The target is a histidine kinase from Pyrobaculum, or possibly one domain of it.

Target sequence: MKVRELLKDNVIFCYADEPVECAVAKMYAANVGSVVVMDRANRPVGIVTERDIVRFLAQEIDLKTPLEQVAKKSLITVSPEESIVSAAAKMIENNIRHMPVVEGGRVVGVISIRDVLRALVTAEAFP

Its site is mostly helical. A nonpolar surface formed by target A88, I92, I113, V116, L117, L120 and V121 extends to F126 on a loop and is bordered by the positively charged R51, R97, R114 and R118. The binder is a helical miniprotein of 65 residues.

Starting binder sequence: SAVEEETRTMTAAQILKRLQQAAEAFRYRDLYEFMVQFAKKAGGSPEAPQIRAILKLTEQLIALQ

Folding the sequences together gives this model.
Amino acid sequence: MKVRELLKDNVIFCYADEPVECAVAKMYAANVGSVVVMDRANRPVGIVTERDIVRFLAQEIDLKTPLEQVAKKSLITVSPEESIVSAAAKMIENNIRHMPVVEGGRVVGVISIRDVLRALVTAEAFP
Amino acid sequence: SAVEEETRTMTAAQILKRLQQAAEAFRYRDLYEFMVQFAKKAGGSPEAPQIRAILKLTEQLIALQ
Repeated sequence: MKVRELLKDNVIFCYADEPVECAVAKMYAANVGSVVVMDRANRPVGIVTERDIVRFLAQEIDLKTPLEQVAKKSLITVSPEESIVSAAAKMIENNIRHMPVVEGGRVVGVISIRDVLRALVTAEAFP
Repeated sequence: SAVEEETRTMTAAQILKRLQQAAEAFRYRDLYEFMVQFAKKAGGSPEAPQIRAILKLTEQLIALQ
């Protein structure tokens, strides 16, 4: 099973010059655990997760702070053509629970630890 | 454990169905235990990397609860 099979129809994102509260609002409204951060040329420049929001609150970061100042810049990504086992290995090795899926320099989705786990236990490779 | 006792007389296919049900219900502690029992019944297999990945990811999800 490939990562492409886990992709959803839309990508939830905020621009890097938008405040942290943009990410919070979109996480709540779209019921997602992460938001991609893009520049105004629509290139992915970061990701913010619910884990990051907890950290921001603990560090007393103002919700008006631009995402570019606080978002994780080191992106660990996966291709749609990679196996879900390879995606799982990346999550484990990097201690991350969300990964942008990138194809041709563009974000085509985000996969979560729950998405990957569910796919692993239902994969036909188990017989 | 309760899972270990429950699965003692089950086939690998029966345990697989139970672990899939636990995953769908977000019962990750049960999922972990069923996965351990499935691995014991299946023996060595080409799915070993997938089994290890399932156990590791499930541990991370248990820690969130």

Every structure and binding effect described here is computed rather than measured. Each mutant is made from, and compared with, the best design so far, called the template.

What happens when the binder receives L57F and L61D, both in helix 4?

Result: A large predicted loss. In the template, L57 lies among target A88, I92, I113, V116 and L117, and L61 meets I113, R114 and L117. The mutant cannot be placed reliably. A bulky ring, a charge beside nonpolar residues, or both could be responsible.

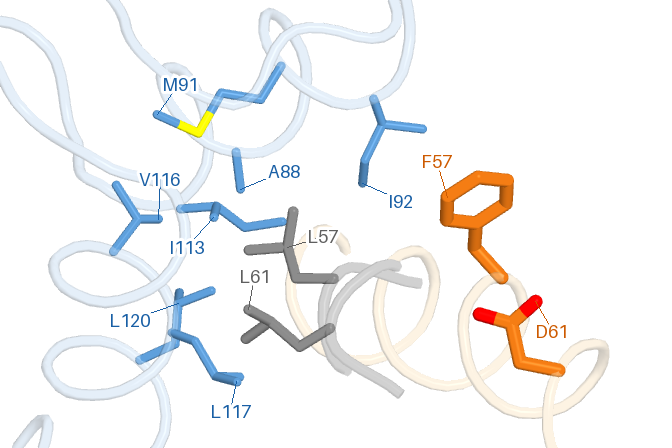
L57F and L61D overlaid on the template pose near target I92, I113 and L117, with old side chains gray, new ones orange and target residues blue. Here and below, any dashes link polar atoms that lie close in one sampled model; the description keeps to bonds found in a majority of the models.

How does the binder fare with Y28E in helix 3 and E47R in a loop?

Result: It comes out far behind in the prediction, with no dependable binding geometry. Template Y28 rests against target L117, while E47 only grazes P127. Trading an aromatic contact for a charge is a plausible cost, though E47R may contribute.

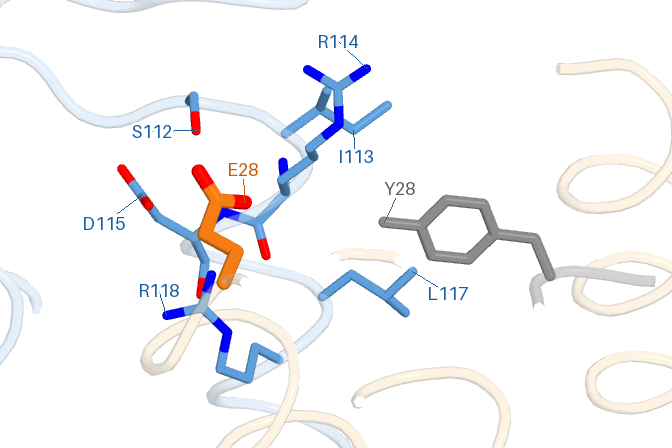
Y28E overlaid on the template pose near target R114, L117 and R118.

What is the effect of I51M and T58I in helix 4?

Result: The pair is computed to be strongly unfavorable, and its placement is uncertain. Binder I51 and T58 merely brush target F126 and L117, respectively, so their contacts do not explain the loss.

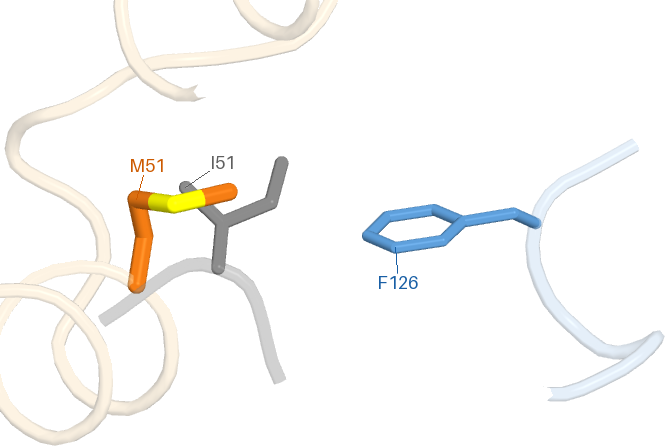
I51M overlaid on the template pose beside target F126.

What follows from E24D in helix 2 and Q50R in helix 4?

Result: A large predicted gain, and this mutant becomes the template. Binder E24 has no stable target contact, whereas D24 forms a salt bridge with target R118. R50 keeps the glutamine's packing against target V85 and L120 and its hydrogen bond to the L120 backbone. It adds contact with F126 and bonds to the backbone of A123 and E124. Arginine's reach and multiple donors seem suited to the carbonyls around this helix end, but either replacement could drive the gain.

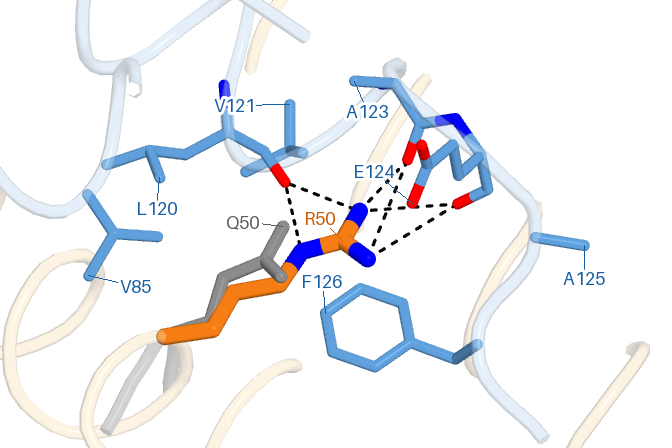
Q50R with target V85, L120, A123, E124 and F126.

How do Q20R in helix 2 and I51M in helix 4 compare with this template?

Result: The prediction is essentially unchanged, and neither is kept. R20 retains the glutamine's hydrogen bond to the target V121 backbone, adds one to A123, and lies against V121 and T122. M51 turns a marginal contact with target F126 into packing. Extra contacts need not improve predicted binding.

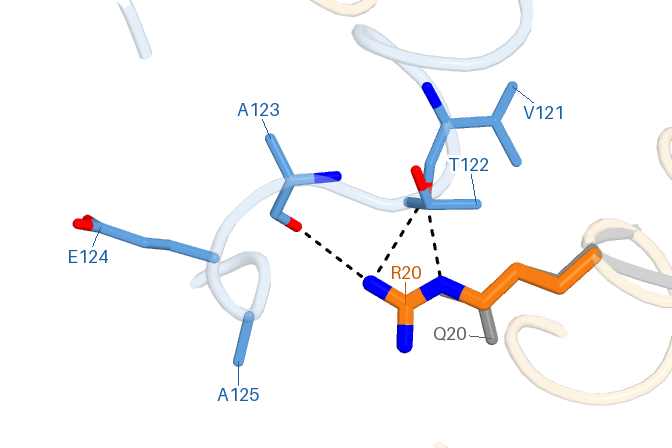
Q20R with target V121, T122 and A123.

What about L57S and L64Y in helix 4?

Result: This mutant is much less likely to bind, by the model, and has no trustworthy pose. Small, polar serine probably cannot fill the leucine's pocket between target I92 and L117. Tyrosine also replaces a leucine resting on target R97, so the cause is not isolated.

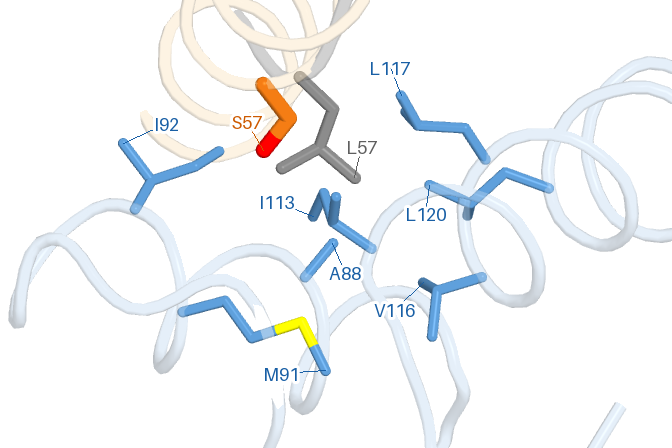
L57S with target A88, I92, I113, V116 and L117.

Where do I54Y and Q60H, also in helix 4, leave the design?

Result: Far behind in the prediction, without a reliable pose. Template I54 fits among target L117, L120, V121 and F126, and Q60 touches I113. Tyrosine may be too large for the isoleucine's space, although the histidine could also matter.

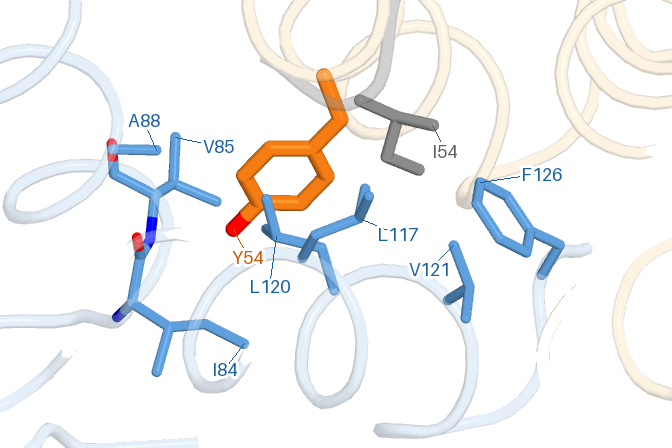
I54Y overlaid on the template pose near target L117, L120, V121 and F126.

What do F38I in helix 3 and L61F in helix 4 do?

Result: They are computed to be highly unfavorable. Template F38 contacts target F126, and L61 contacts I113, R114 and L117. The mutant's contacts are uncertain, but both replacements are nonpolar, which suggests that shape matters as well as hydrophobicity.

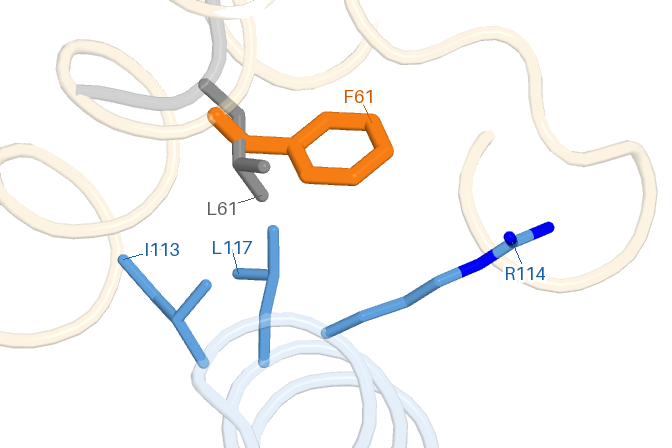
L61F with target I113, R114 and L117.

How does L57F fare when paired with L64F in helix 4?

Result: A large predicted loss, with no dependable pose. Rings replace the leucines in the target's I92 pocket and against R97. Crowding is possible at either position.

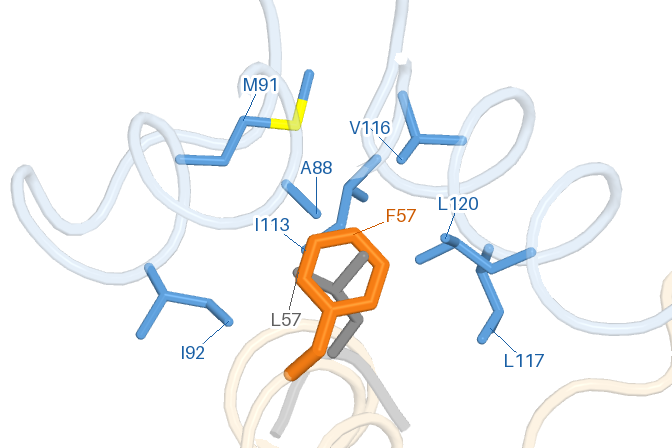
L57F with target A88, M91, I92, I113 and L117.

And I54Y paired with L64Q in the same helix?

Result: By the model, binding is far less likely, and the new contacts cannot be assigned. Both mutants carrying I54Y fall well behind, hinting that the space by target L120 and V121 prefers isoleucine. Changing the leucine beside target R97 may add to the cost.

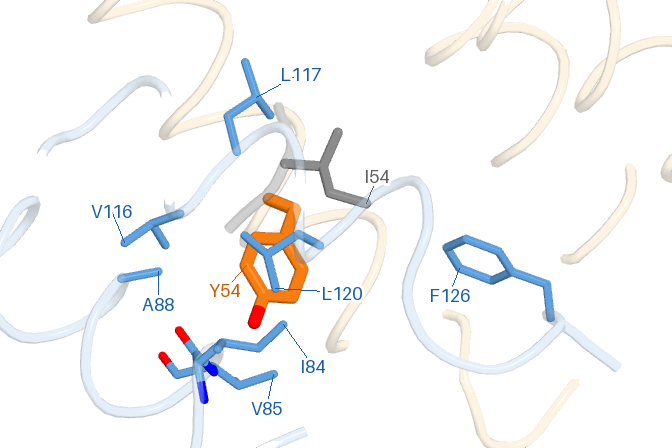
I54Y overlaid on the template pose near target V85, L117, L120 and F126.

What is the outcome of D24E in helix 2 and Q60M in helix 4?

Result: The pair is computed to be favorable and enters the template. Where Q60 contacts only target I113, M60 also reaches I92 and N95. The restored E24 touches target R118 without the aspartate's salt bridge. Elsewhere, binder R50 loses target V85, and binder L61 loses L117. The flexible, nonpolar methionine plausibly outweighs these losses by covering more of the pocket's edge, though it is not tested alone.

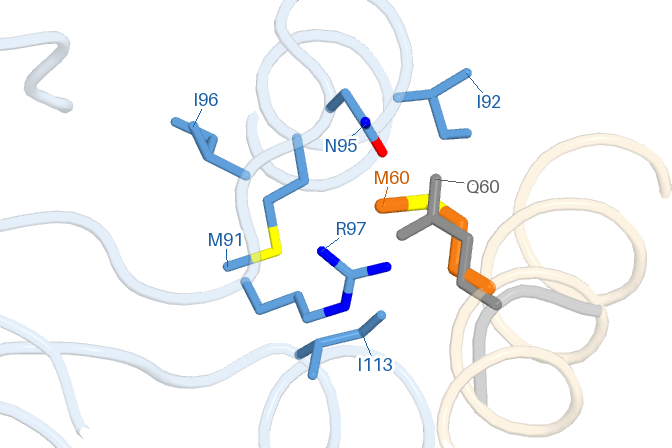
Q60M with target I92, N95 and I113.

What happens with A23F in helix 2 and L64D in helix 4?

Result: This mutant comes out ahead in the prediction and becomes the template. A23 hardly reaches target V121, whereas F23 lies against R114, L117 and R118 and makes a backbone hydrogen bond to R114. D64 exchanges the leucine's packing on target R97 for salt bridges with R51 and R97. Added surface coverage and matched charges could both help. Binder M60 also gains target R97, while the contacts of binder Y28 with L117, R50 with the A123 backbone, and L61 with R114 disappear.

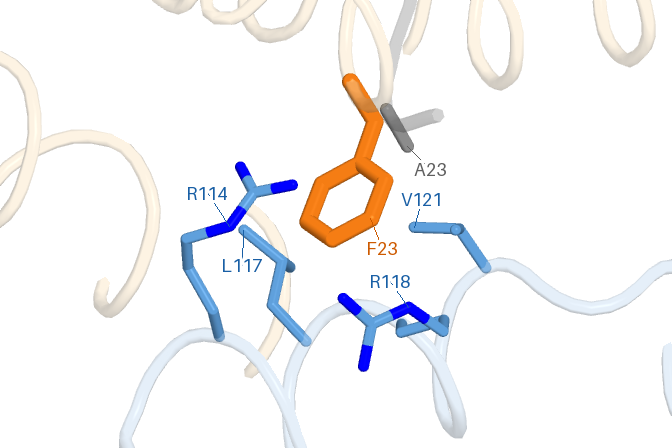
A23F with target R114, L117, R118 and V121.

What comes of R8K in helix 1 and F26E in a loop?

Result: No appreciable predicted change, so the template stays. Neither residue at binder position 8 holds a target contact. E26 rests on target R114 as the phenylalanine does, while binder F23 loses its backbone hydrogen bond to R114.

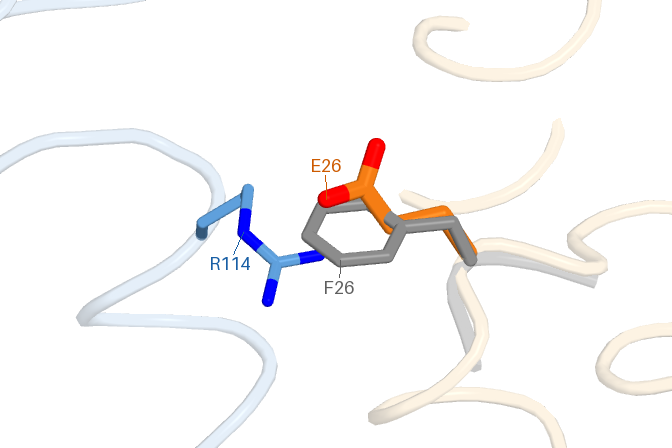
F26E beside target R114.

How do L16I in helix 2 and F26D in the loop perform?

Result: They are about level with the template in the prediction and are not kept. L16 contacts target A123 and F126, but I16 contacts only F126. D26 replaces packing on target R114 with a salt bridge, and packing on target V121 passes from binder Q20 to F23. These effects may be small or may cancel.

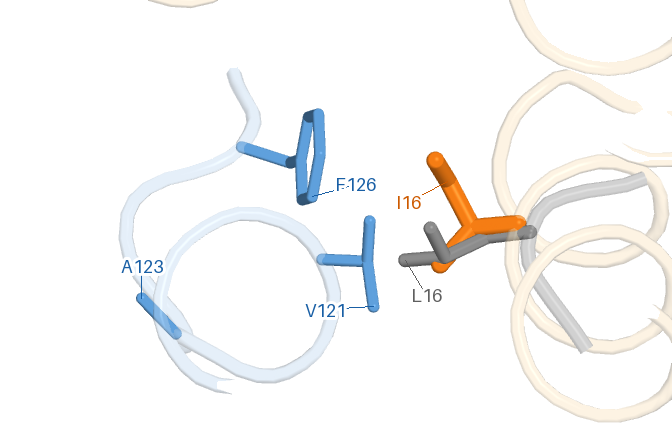
L16I with target V121, A123 and F126.

What is the effect of L57F with M60A in helix 4?

Result: A predicted loss. F57 keeps the leucine's contacts and adds target M91 and L120. A60 gives up the methionine's contacts with target I92 and N95 and scarcely reaches R97 and I113. Binder D64 loses its salt bridge to R51, and Q20 its packing on V121. The ring can evidently fit in this model, so shortening M60 may be the cost, yet all three mutants containing L57F fall behind.

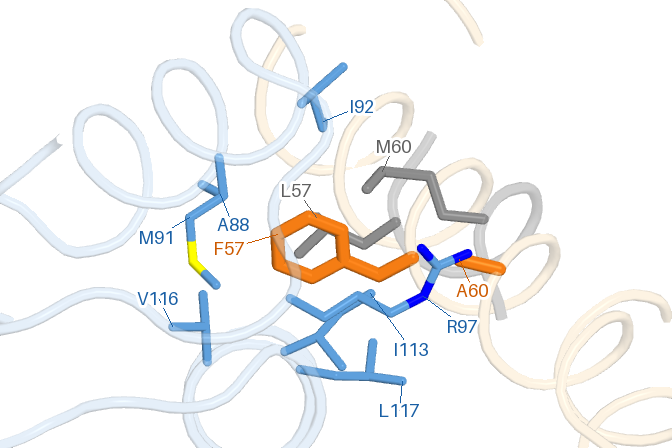
L57F and M60A with target M91, I92, R97, I113 and L117.

What do Y28R in helix 3 and L57I in helix 4 bring?

Result: They are computed to be strongly unfavorable. Template Y28 hydrogen-bonds to target R114, while R28 finds no stable partner, perhaps through repulsion by the target's arginines. I57 stays in the pocket but loses target V116. New contacts form from binder L16 to V121, I51 to F126 and A53 to L120, while binder L19 loses V121, M35 loses F126, and Q20 loses its hydrogen bond. Either replacement might cause this rearrangement.

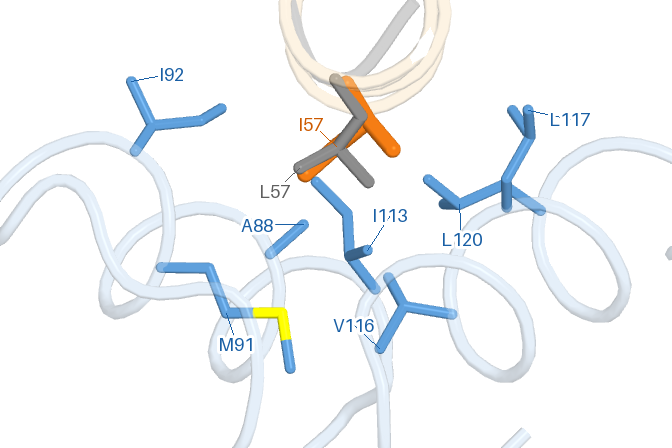
L57I with target A88, I92, I113, V116 and L117.

The best design overall carries A23F, Q50R, Q60M and L64D, with position 24 back at glutamate. It comes out far ahead of the start in the prediction, and its interface is modelled with confidence.

Final binder sequence: SAVEEETRTMTAAQILKRLQQAFEAFRYRDLYEFMVQFAKKAGGSPEAPRIRAILKLTEMLIADQ

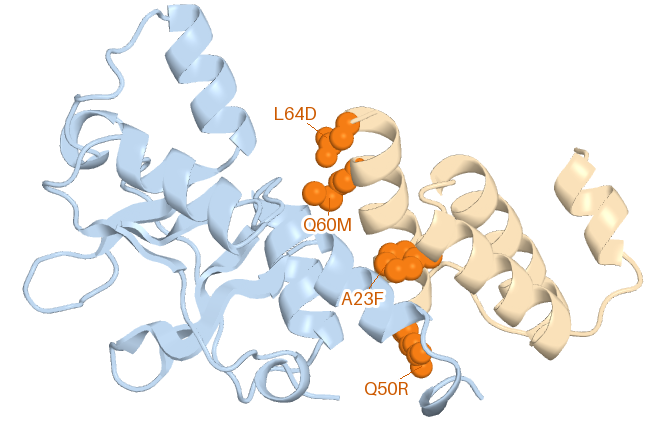
The final complex, with the target pale blue, the binder pale orange and side chains that differ from the start as orange spheres.

Against this target, the predictions favor an aliphatic center on binder helix 4, with I54 against target L117, L120, V121 and F126, L57 in the pocket by I92 and V116, and L61 on I113. Around it, binder L16, M35 and F38 cover target F126, L19 and Q20 meet V121, L31 meets L117, and Y28 bonds to R114.

The favored additions, each introduced as part of a pair, are a long hydrogen-bond donor at binder position 50 for the target backbone around L120, methionine at 60 by I92 and N95, an aromatic ring at 23 across R114, L117 and R118, and an acid at 64 facing R51 and R97. Binder positions 8 and 26 appear tolerant of the replacements tried.

On the same paired evidence, the predictions argue against rings at binder positions 54, 57, 61 and 64, serine or isoleucine at 57, alanine at 60, and charged residues at 28 or an acid at 61.